Client: My target is the biofilm development protein YmgB/AriR from Cyanophyceae: MRTSPNQSNLTISQIVERIVSSGKLARREHLMLTSAILSDDKISEEERYQINRVFDYLQTGRLKFVD

The starting antibody Fv is: VH: QVQLVQSGAEVKKPGASVKVSCKASGYTFTDAYINWVRQAPRQGLEWMGMIDADDGWTRYAQKFKDRVTMTRDTSTSTVYMELSSLRSEDTAVYYCARRPGEYYYNPLDYWGQGTLVTVSS VL: DIVMTQTPLSLSVTPGQPASISCRSSESLLNINGLSFLYWYLHKPGQPPQLLIYLVSNRASGVPDRFSGSGSGTDFTLKISRVEAEDVGVYYCMQHTQGSITFGGGTKVEIK

Backbone model:
Amino acid sequence: MRTSPNQSNLTISQIVERIVSSGKLARREHLMLTSAILSDDKISEEERYQINRVFDYLQTGRLKFVD
Amino acid sequence: QVQLVQSGAEVKKPGASVKVSCKASGYTFTDAYINWVRQAPRQGLEWMGMIDADDGWTRYAQKFKDRVTMTRDTSTSTVYMELSSLRSEDTAVYYCARRPGEYYYNPLDYWGQGTLVTVSS
Amino acid sequence: DIVMTQTPLSLSVTPGQPASISCRSSESLLNINGLSFLYWYLHKPGQPPQLLIYLVSNRASGVPDRFSGSGSGTDFTLKISRVEAEDVGVYYCMQHTQGSITFGGGTKVEIK
């Protein structure tokens, strides 16, 4: 049985994995993630965990701003 | 209940290395960083570095960067700190301390009991 | 690295009287998310350090309300409204910003 991955819509998890694997964060991306976590609309607990992971890596110096 | 239990006291000669262990229990080991902080006699607290227990990523204070190595073993929930090229000024109590990764603002919340390392000729 | 300067180096306090400890950082502790990463610890002899205050002003679980923290930017204060015998020890401020932790030099609090 074959499964086809769907990558037409980037999830917060996919965006976070790209940021974490590259070690680089744009300020636009930081604003987007900050806005998502501050809004009381519709992010899942997994998405909240992934956004916190970016902030944690930034705070420990594991990520750098590129701009 | 979160516990961090450290290995026992060590007496070393200058130029040797010491490896201190910190065994964690009471939480998911891979969900936190372990930090190492030391205190020399009549001195303040001094941060040495940290390790992410999840993937082993480390960051060391600049003062120790050439002499310290931190590792972890997820199968035993244990972190190790090795300090090489010991000098008499490395005589101190060495603490491991947990920083939970769940929230990026989390503090060093639980500390080990401390391990005295004495460096003398 | 960010240098953390505490004053005074020691306090001798009559029981029931207030105490105030100052901590100053060499650069702002405000992060990009609007939080100041400033923490207070109490280190009693024979025990590991214990957390008192996180993010400037939030008391850790089990910490009495006679302890309060305040400040912003580079200047922070820990206050003990009524010092009790169990409050004796060395108090440290700590910063936790981008890749490093540094502690203040400590303030010893004693009962006179």
């Amino acid at each position: 049985m074959r499964t086809s991955p769907n990558q037409s819509n980037l999830t917060i998890s996919q965006i976070v994995e790209r940021i974490v694997s590259s070690g680089k964060l744009a300020r636009r991306e930081h604003l987007m993630l900050t806005s998502a976590i501050l809004s009381d609309d519709k992010i899942s607990e997994e998405e909240r965990y992934q956004i916190n992971r970016v902030f944690d890596y930034l705070q420990t110096g594991r990520l750098k701003f590129v701009d | 209940q979160v516990q961090l239990v450290q290995s026992g006291a060590e007496v070393k000669k200058p130029g040797a290395s010491v490896k201190v262990s910190c065994k964690a229990s009471g939480y998911t080991f891979t969900d936190a960083y372990i930090n190492w902080v030391r205190q020399a006699p009549r001195q303040g607290l001094e941060w040495m570095g940290m390790i992410d227990a999840d993937d082993g990523w480390t960051r060391y204070a600049q003062k120790f960067k050439d002499r310290v190595t931190m590792t972890r073993d997820t199968s035993t929930s244990t972190v190790y700190m090795e300090l090489s090229s010991l000098r008499s000024e490395d005589t101190a109590v060495y603490y491991c301390a947990r920083r939970p990764g769940e929230y990026y603002y989390n503090p060093l919340d639980y500390w080990g009991q401390g391990t005295l390392v004495t460096v003398s000729s | 690295d960010i240098v953390m300067t505490q004053t005074p180096l020691s306090l001798s306090v009559t029981p029931g009287q207030p105490a105030s400890i100052s901590c100053r950082s060499s650069e702002s502790l405000l992060n990009i998310n609007g939080l100041s990463f400033l923490y207070w610890y109490l280190h009693k002899p024979g025990q590991p350090p214990q957390l008192l205050i996180y993010l400037v002003s939030n008391r850790a679980s089990g910490v009495p309300d006679r302890f309060s923290g305040s400040g912003s930017g580079t200047d922070f204060t820990l206050k003990i409204s009524r010092v009790e015998a169990e409050d004796v020890g060395v108090y440290y401020c700590m910063q936790h910003t981008q890749g490093s932790i540094t502690f203040g030099g400590g303030t010893k609090v004693e009962i006179k």

Where do they meet?

Consultant: On a largely helical patch. VH faces the target's Asn52, Phe55, Asp56, Thr60 and Arg62, while VL faces His30, Gln59 and Phe65. Every structure and binding effect here is computed, not measured. Numbering is sequential along each chain; antibody residues carry VH or VL, and unlabelled ones are the target's.

Client: Would leucine in place of VL Gln98, in CDR-L3, mature affinity? The glutamine's backbone hydrogen-bonds to that of Gln59.

Consultant: No, predicted affinity stays about flat, so glutamine stays. Leucine makes the same backbone bond, which probably depends little on the side chain.

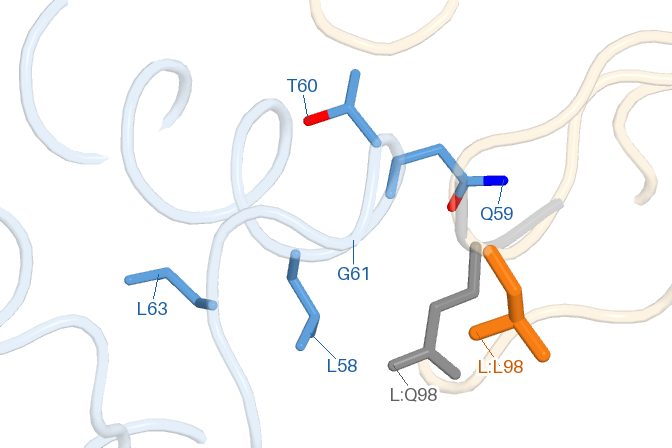
Leucine in place of VL Gln98 near Gln59 and Thr60, with the old side chain gray, the new one orange and target residues blue. The close-ups each come from a single predicted structure, whose polar contacts are dashed; the text follows the consensus of the predictions, so the two can differ.

Client: VH Trp57 in CDR-H2 rests against Thr60 and Arg62. With tyrosine in its place, does binding go down?

Consultant: Yes, predicted binding goes down. No reliable bound arrangement emerges, so contacts cannot explain the loss.

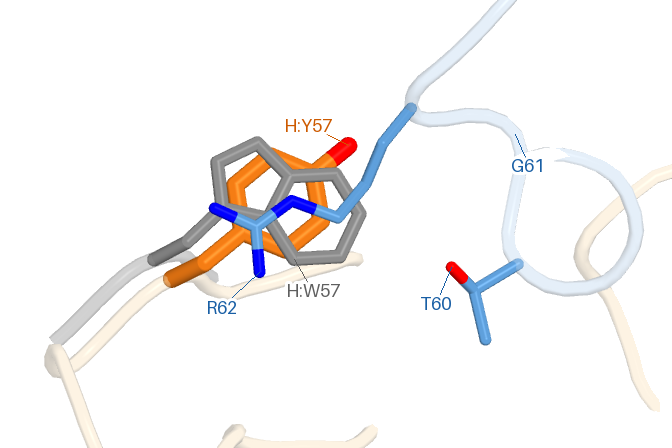
Tyrosine in place of VH Trp57, beside Thr60, Gly61 and Arg62.

Client: VH Tyr33 in CDR-H1 hydrogen-bonds to Asp56 and lies against it and Thr60. Does phenylalanine in its place hold the target more firmly?

Consultant: No, less firmly in the prediction, and the antibody's placement is uncertain. Phenylalanine lacks only the hydroxyl, which suggests that the bond to Asp56 matters.

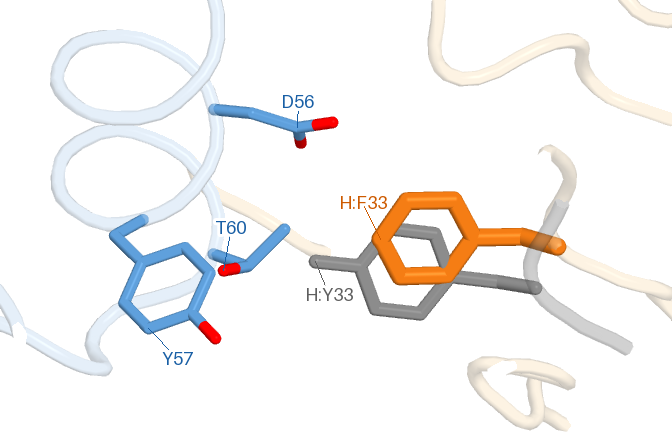
Phenylalanine in place of VH Tyr33, near Asp56, Tyr57 and Thr60.

Client: Would methionine in place of that VH Tyr33, plus alanine in place of VH Arg99, mature affinity? The arginine, in CDR-H3, forms a salt bridge with Asp56.

Consultant: No, the pair sharply erodes predicted affinity, leaving no trustworthy model of the complex. Stripping Asp56 of its polar partners is a likely cause, though this trial cannot divide the blame.

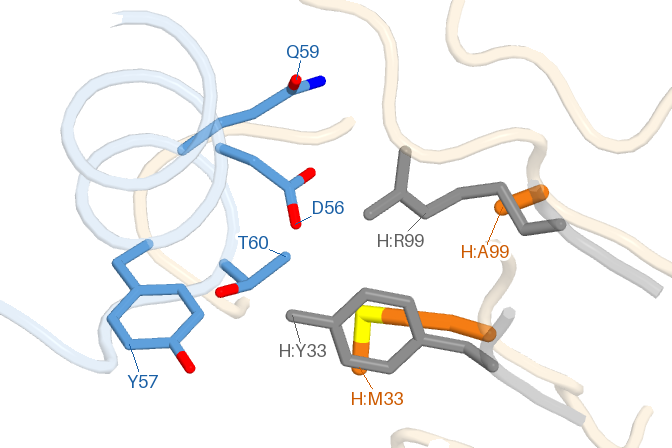
Methionine in place of VH Tyr33 and alanine in place of VH Arg99, near Asp56 and Thr60.

Client: VH Gly101 in CDR-H3 hydrogen-bonds to Asn52 through its backbone. Does binding drop with serine in its place?

Consultant: No, predicted binding goes up instead, and serine is carried forward. The backbone bond is unchanged, so contacts don't explain the gain. Serine is less flexible than glycine and may steady the loop.

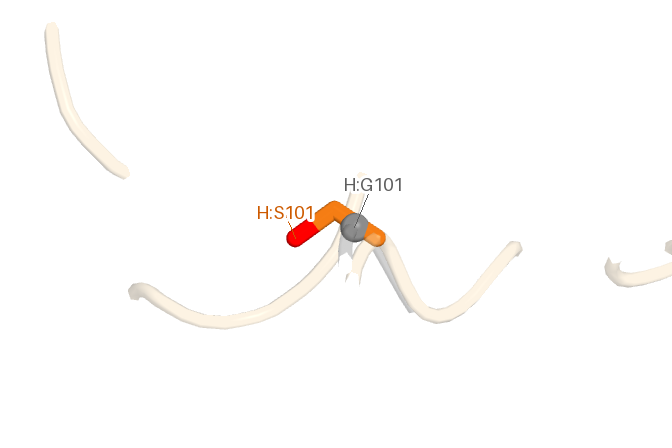
Serine in place of VH Gly101, with no target residue close enough to draw.

Client: VL Asn31 in CDR-L1 only grazes Gln59. With leucine in its place, is the target held more firmly than by the best design so far?

Consultant: No, less firmly, as modelled. Leucine finds no lasting contact, VL Ile32 leaves Phe65, and VL Asn33 loses its hydrogen bond to His30. The small polar asparagine may position its neighbours.

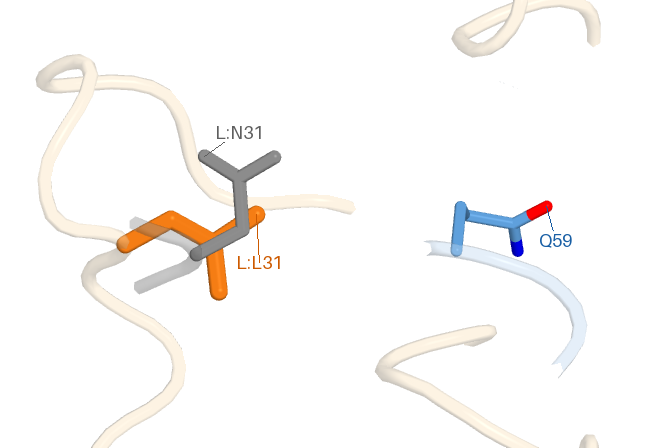
Leucine in place of VL Asn31, near Gln59.

Client: Would tyrosine in place of VH Arg99, the salt-bridge partner of Asp56, count as affinity-maturing?

Consultant: No, it greatly erodes computed affinity. The tyrosine settles against Thr60 and the antibody shifts. VH Tyr33 moves its hydrogen bond from Asp56 to Thr60, VH Trp57 leaves Thr60, and VH Tyr103 meets Phe55. A positive charge facing Asp56 appears to anchor the arrangement.

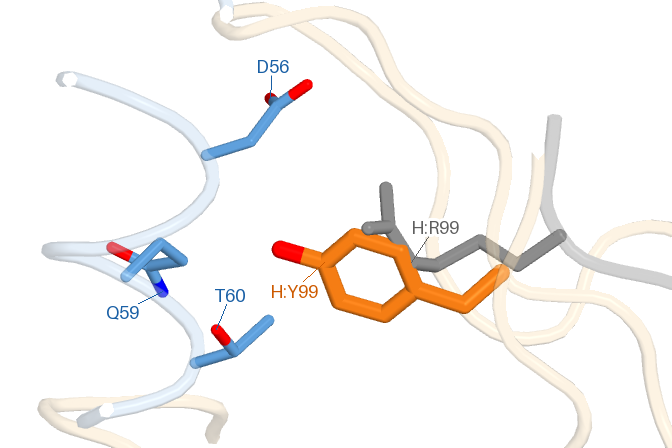
Tyrosine in place of VH Arg99, with Asp56, Gln59 and Thr60.

Client: VL Phe37 in CDR-L1 leans on Gln59. Does binding fall with tyrosine in its place?

Consultant: Yes, predicted binding falls steeply. The ring still meets Gln59, and VH Tyr104 and VL His96 gain contacts there, but VL Asn33 loses its bond to His30. The added hydroxyl may crowd or displace the loop.

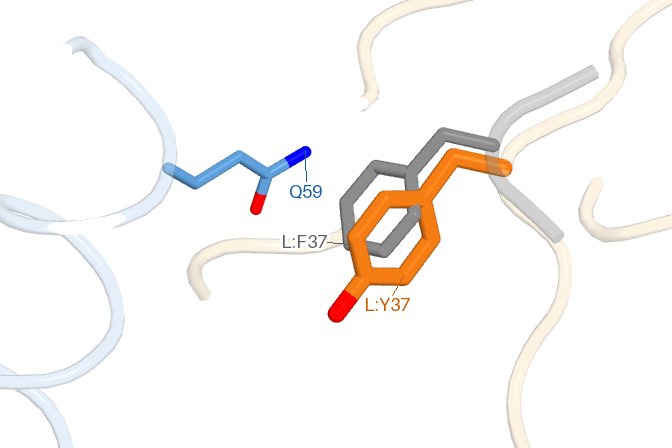
Tyrosine in place of VL Phe37, beside Gln59.

Client: In CDR-L1, VL Ile32 touches His30 and Phe65, while VL Ser36 has no stable target contact. Do aspartate in place of the first and threonine in place of the second give a firmer hold?

Consultant: Yes, a firmer one is predicted, and both join the best design so far. VL Asp32 gives up His30, keeps Phe65 and forms a salt bridge with Arg27; VL Thr36 still has no steady partner. The charge pairing is a plausible reason, but neither change is tested alone.

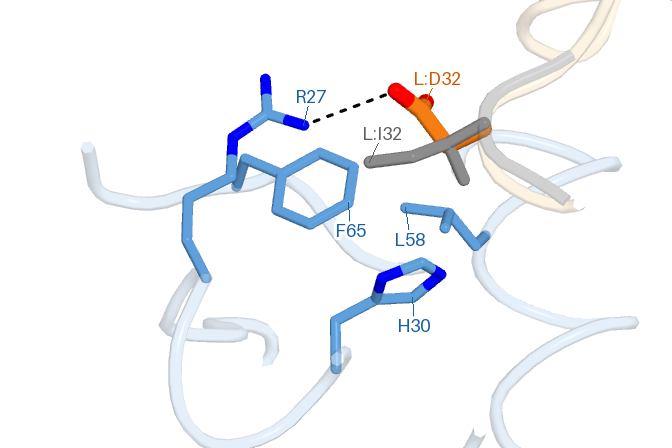
Aspartate in place of VL Ile32, among Arg27, His30 and Phe65.

Client: VH Tyr104 in CDR-H3 lies against Phe55 and Asp56, with a backbone hydrogen bond to Asn52. Would tryptophan in its place mature affinity?

Consultant: No, it erodes predicted affinity. Tryptophan touches the same residues but lacks the backbone bond. Its larger ring system may fit awkwardly against this helix.

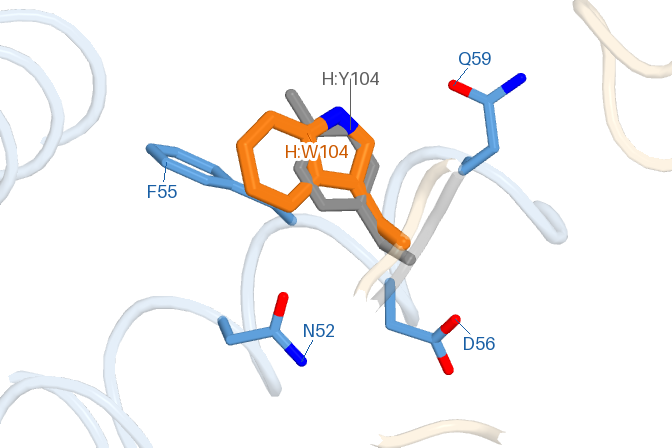
Tryptophan in place of VH Tyr104, near Asn52, Phe55 and Asp56.

Client: Does binding go down with methionine in place of VL Phe37, the ring against Gln59?

Consultant: No, it stays about level in the prediction, so phenylalanine remains. Methionine also meets Gln59, as VH Tyr104 now does, and VH Arg59 hydrogen-bonds to the Thr60 backbone. Given tyrosine's result, this position seems to need nonpolar character more than a ring.

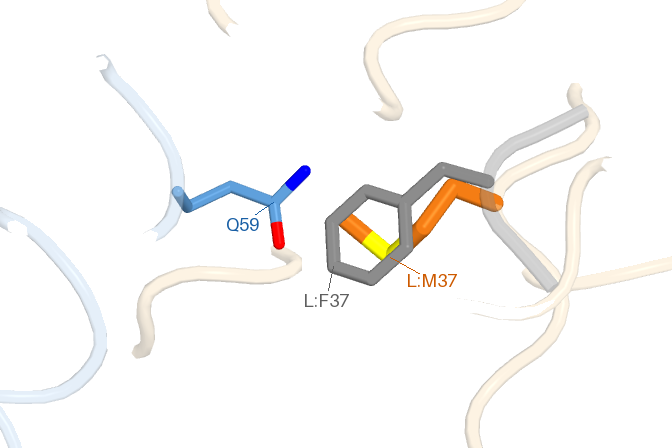
Methionine in place of VL Phe37, beside Gln59.

Client: I'm curious whether serine in place of VH Tyr104, which contacts Asn52, Phe55 and Asp56, holds the target more firmly.

Consultant: No, about as firmly by prediction, and tyrosine stays. Serine touches Asp56 and Gln59, and the loop's backbone bonds to Asn52 disappear. New contacts, VH Tyr103 with Asn52 and VH Arg59 with the Thr60 backbone, may compensate.

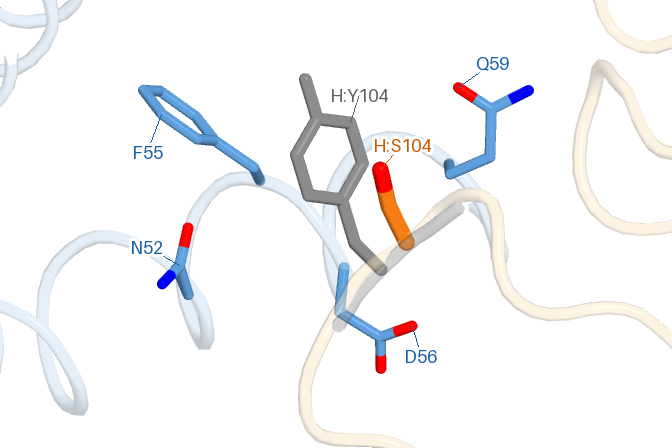
Serine in place of VH Tyr104, with Asn52, Phe55, Asp56 and Gln59.

Client: VL Thr97 in CDR-L3 just brushes Gln59. Would serine in its place be an affinity-maturing change?

Consultant: Yes, it matures predicted affinity and is carried forward. Serine's contact with Gln59 is equally faint, so the interface offers no clear explanation. Losing a methyl group might let the loop settle better.

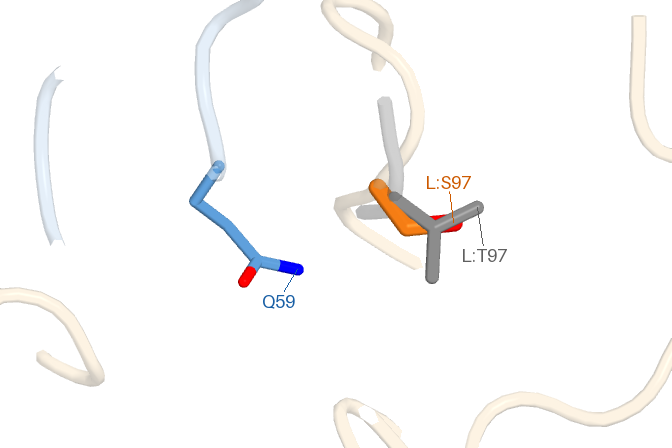
Serine in place of VL Thr97, near Gln59.

Client: VH Asp52 in CDR-H2 forms a salt bridge with Arg62. VL Asn33 in CDR-L1 hydrogen-bonds to His30 and now touches Phe55. With glutamate and tyrosine in their respective places, does binding go down?

Consultant: Yes, predicted binding goes far down. Both keep those contacts, with glutamate adding Tyr57 and tyrosine adding Thr34. However, VL Asp32 loses Arg27 and Phe65, and VL Asn31 loses the hydrogen bond to Gln59 that it makes in the best design so far. The bulky tyrosine may disturb CDR-L1, though glutamate could share responsibility.

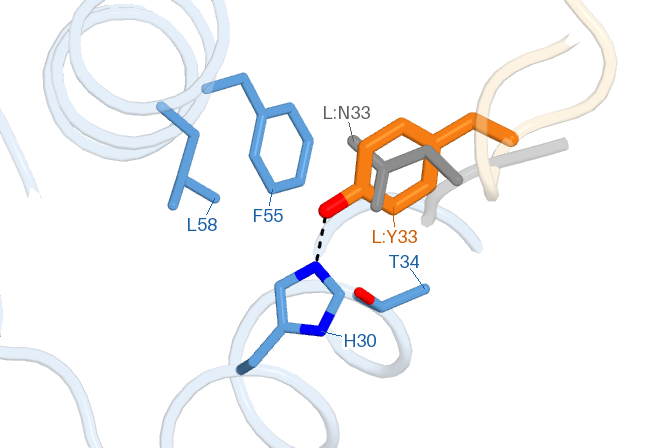
Tyrosine in place of VL Asn33, near His30, Thr34 and Phe55.

Client: Does leucine in place of VL Asn33, that partner of His30 and Phe55, give a firmer hold on its own?

Consultant: No, the modelled hold is weaker. Leucine nestles against Thr34, Ile37, Leu38 and Phe55 but cannot hydrogen-bond to His30. VL Asp32 trades Arg27 and Phe65 for His30, and VL Asn31 loses its bond to Gln59. Extra hydrophobic contact apparently cannot repay the loss of this polar network.

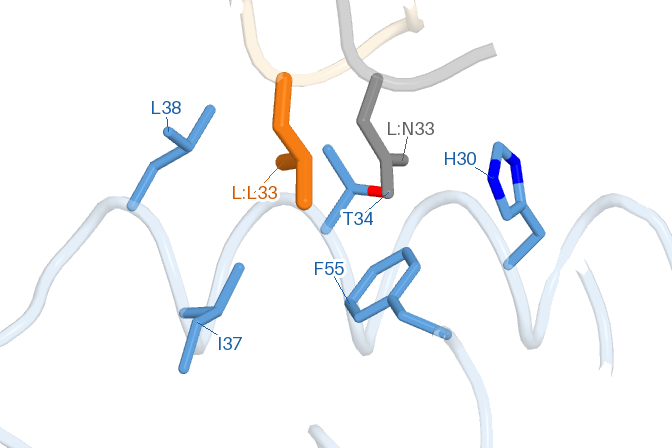
Leucine in place of VL Asn33, among His30, Thr34, Ile37, Leu38 and Phe55.

Client: Would histidine in place of VL Asn31, now hydrogen-bonded to Gln59, mature affinity?

Consultant: No, it severely erodes predicted affinity. Histidine makes no persistent contact, VL Asp32 leaves Phe65, and VL Asn33 loses His30 and Phe55. New hydrogen bonds from VH Arg59 to Thr60 and VL His96 to Gln59 don't rescue it. As with leucine here, the loop seems to depend on asparagine's shape and polarity.

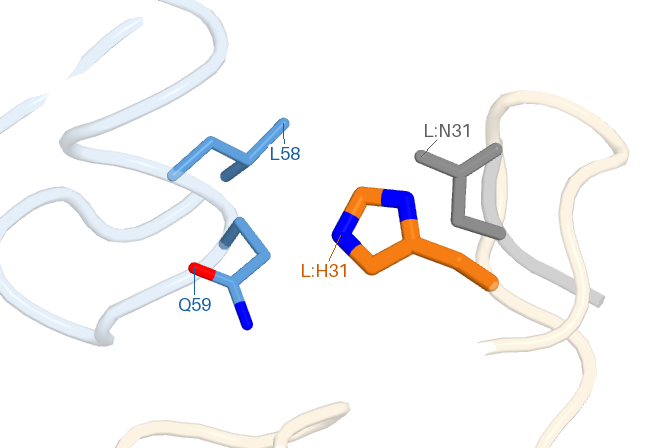
Histidine in place of VL Asn31, near Leu58 and Gln59.

Client: With methionine in place of VH Tyr104, which sits against Asn52, Phe55 and Asp56, does binding decline?

Consultant: No, computed binding stays roughly level, and tyrosine is kept. Methionine covers Phe55 and Asp56; the loop's backbone bonds to Asn52 go, while VH Tyr103 moves against that residue. Since serine is tolerated too, tryptophan's problem is more likely bulk than a lost bond.

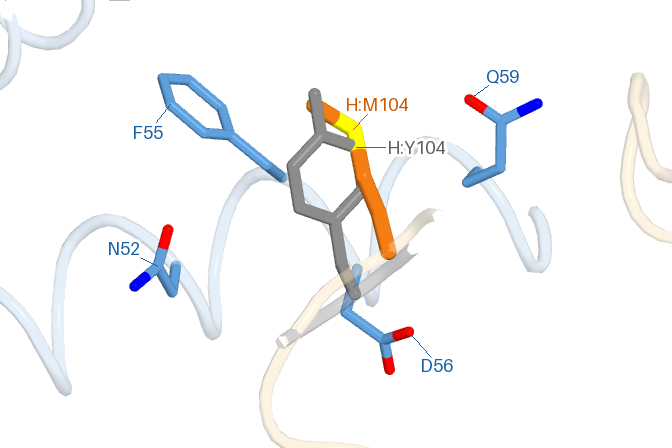
Methionine in place of VH Tyr104, near Asn52, Phe55 and Asp56.

Client: VH Trp57 touches Thr60 and Arg62, and VL Asp32 pairs with Arg27 and touches Phe65. Does phenylalanine in place of each hold the target more firmly?

Consultant: No, about as firmly in the prediction, so neither is adopted. VH Phe57 keeps only Arg62. VL Phe32 exchanges the salt bridge for contact with His30, Phe55, Leu58 and Gln59, retaining Phe65. VH Arg59 also reaches Thr60 and Gly61, and VH Tyr104 reaches Gln59. Gains and losses may cancel, but this trial cannot separate them.

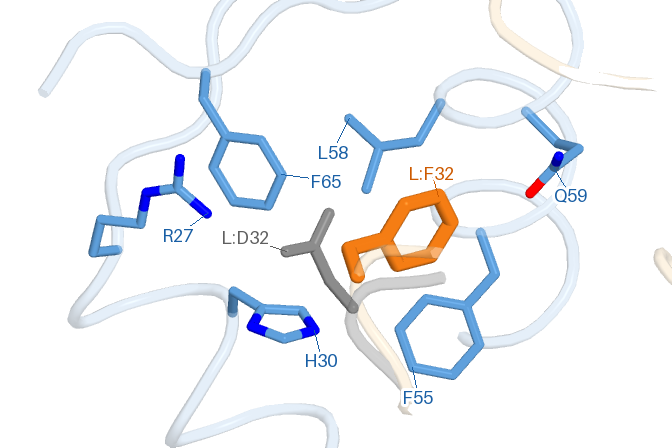
Phenylalanine in place of VL Asp32, with Arg27, His30, Phe55, Leu58 and Phe65.

Client: Which design comes out best overall?

Consultant: The one combining VH Ser101 with VL Asp32, VL Thr36 and VL Ser97. It is predicted to bind far better than the start, with a confidently modelled interface: VH: QVQLVQSGAEVKKPGASVKVSCKASGYTFTDAYINWVRQAPRQGLEWMGMIDADDGWTRYAQKFKDRVTMTRDTSTSTVYMELSSLRSEDTAVYYCARRPSEYYYNPLDYWGQGTLVTVSS VL: DIVMTQTPLSLSVTPGQPASISCRSSESLLNDNGLTFLYWYLHKPGQPPQLLIYLVSNRASGVPDRFSGSGSGTDFTLKISRVEAEDVGVYYCMQHSQGSITFGGGTKVEIK

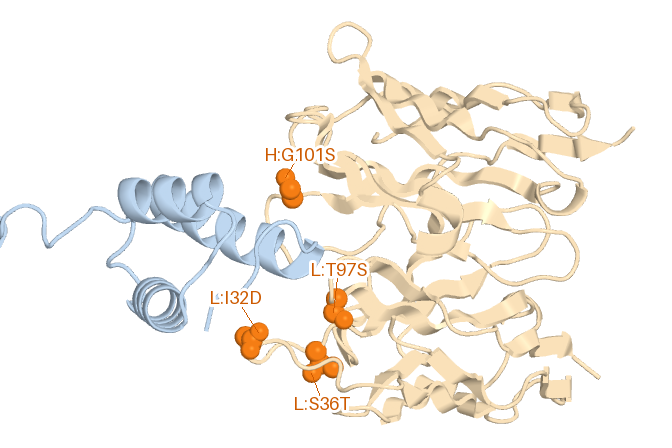
The whole final complex, with the target pale blue, the antibody pale orange and side chains that differ from the start as orange spheres.

Client: So what does this target want from a binder?

Consultant: The predictions favor meeting Asp56 with the positive charge of VH Arg99 and the hydroxyl of VH Tyr33, and surrounding Arg62 with acidic VH Asp52 and VH Asp55 and the broad ring of VH Trp57. They favor small polar VL Asn31 and VL Asn33 facing Gln59 and His30, a nonpolar side chain at VL position 37, and serines at VH position 101 and VL position 97. VL Asp32 opposite Arg27 is favored alongside VL Thr36, though phenylalanine may also serve.

They argue against removing Asp56's partners, putting tyrosine at VH position 57 or VL position 37, or fitting tryptophan into the otherwise tolerant VH position 104. They also disfavor bulkier replacements for those CDR-L1 asparagines, even when the new residue touches more of the target.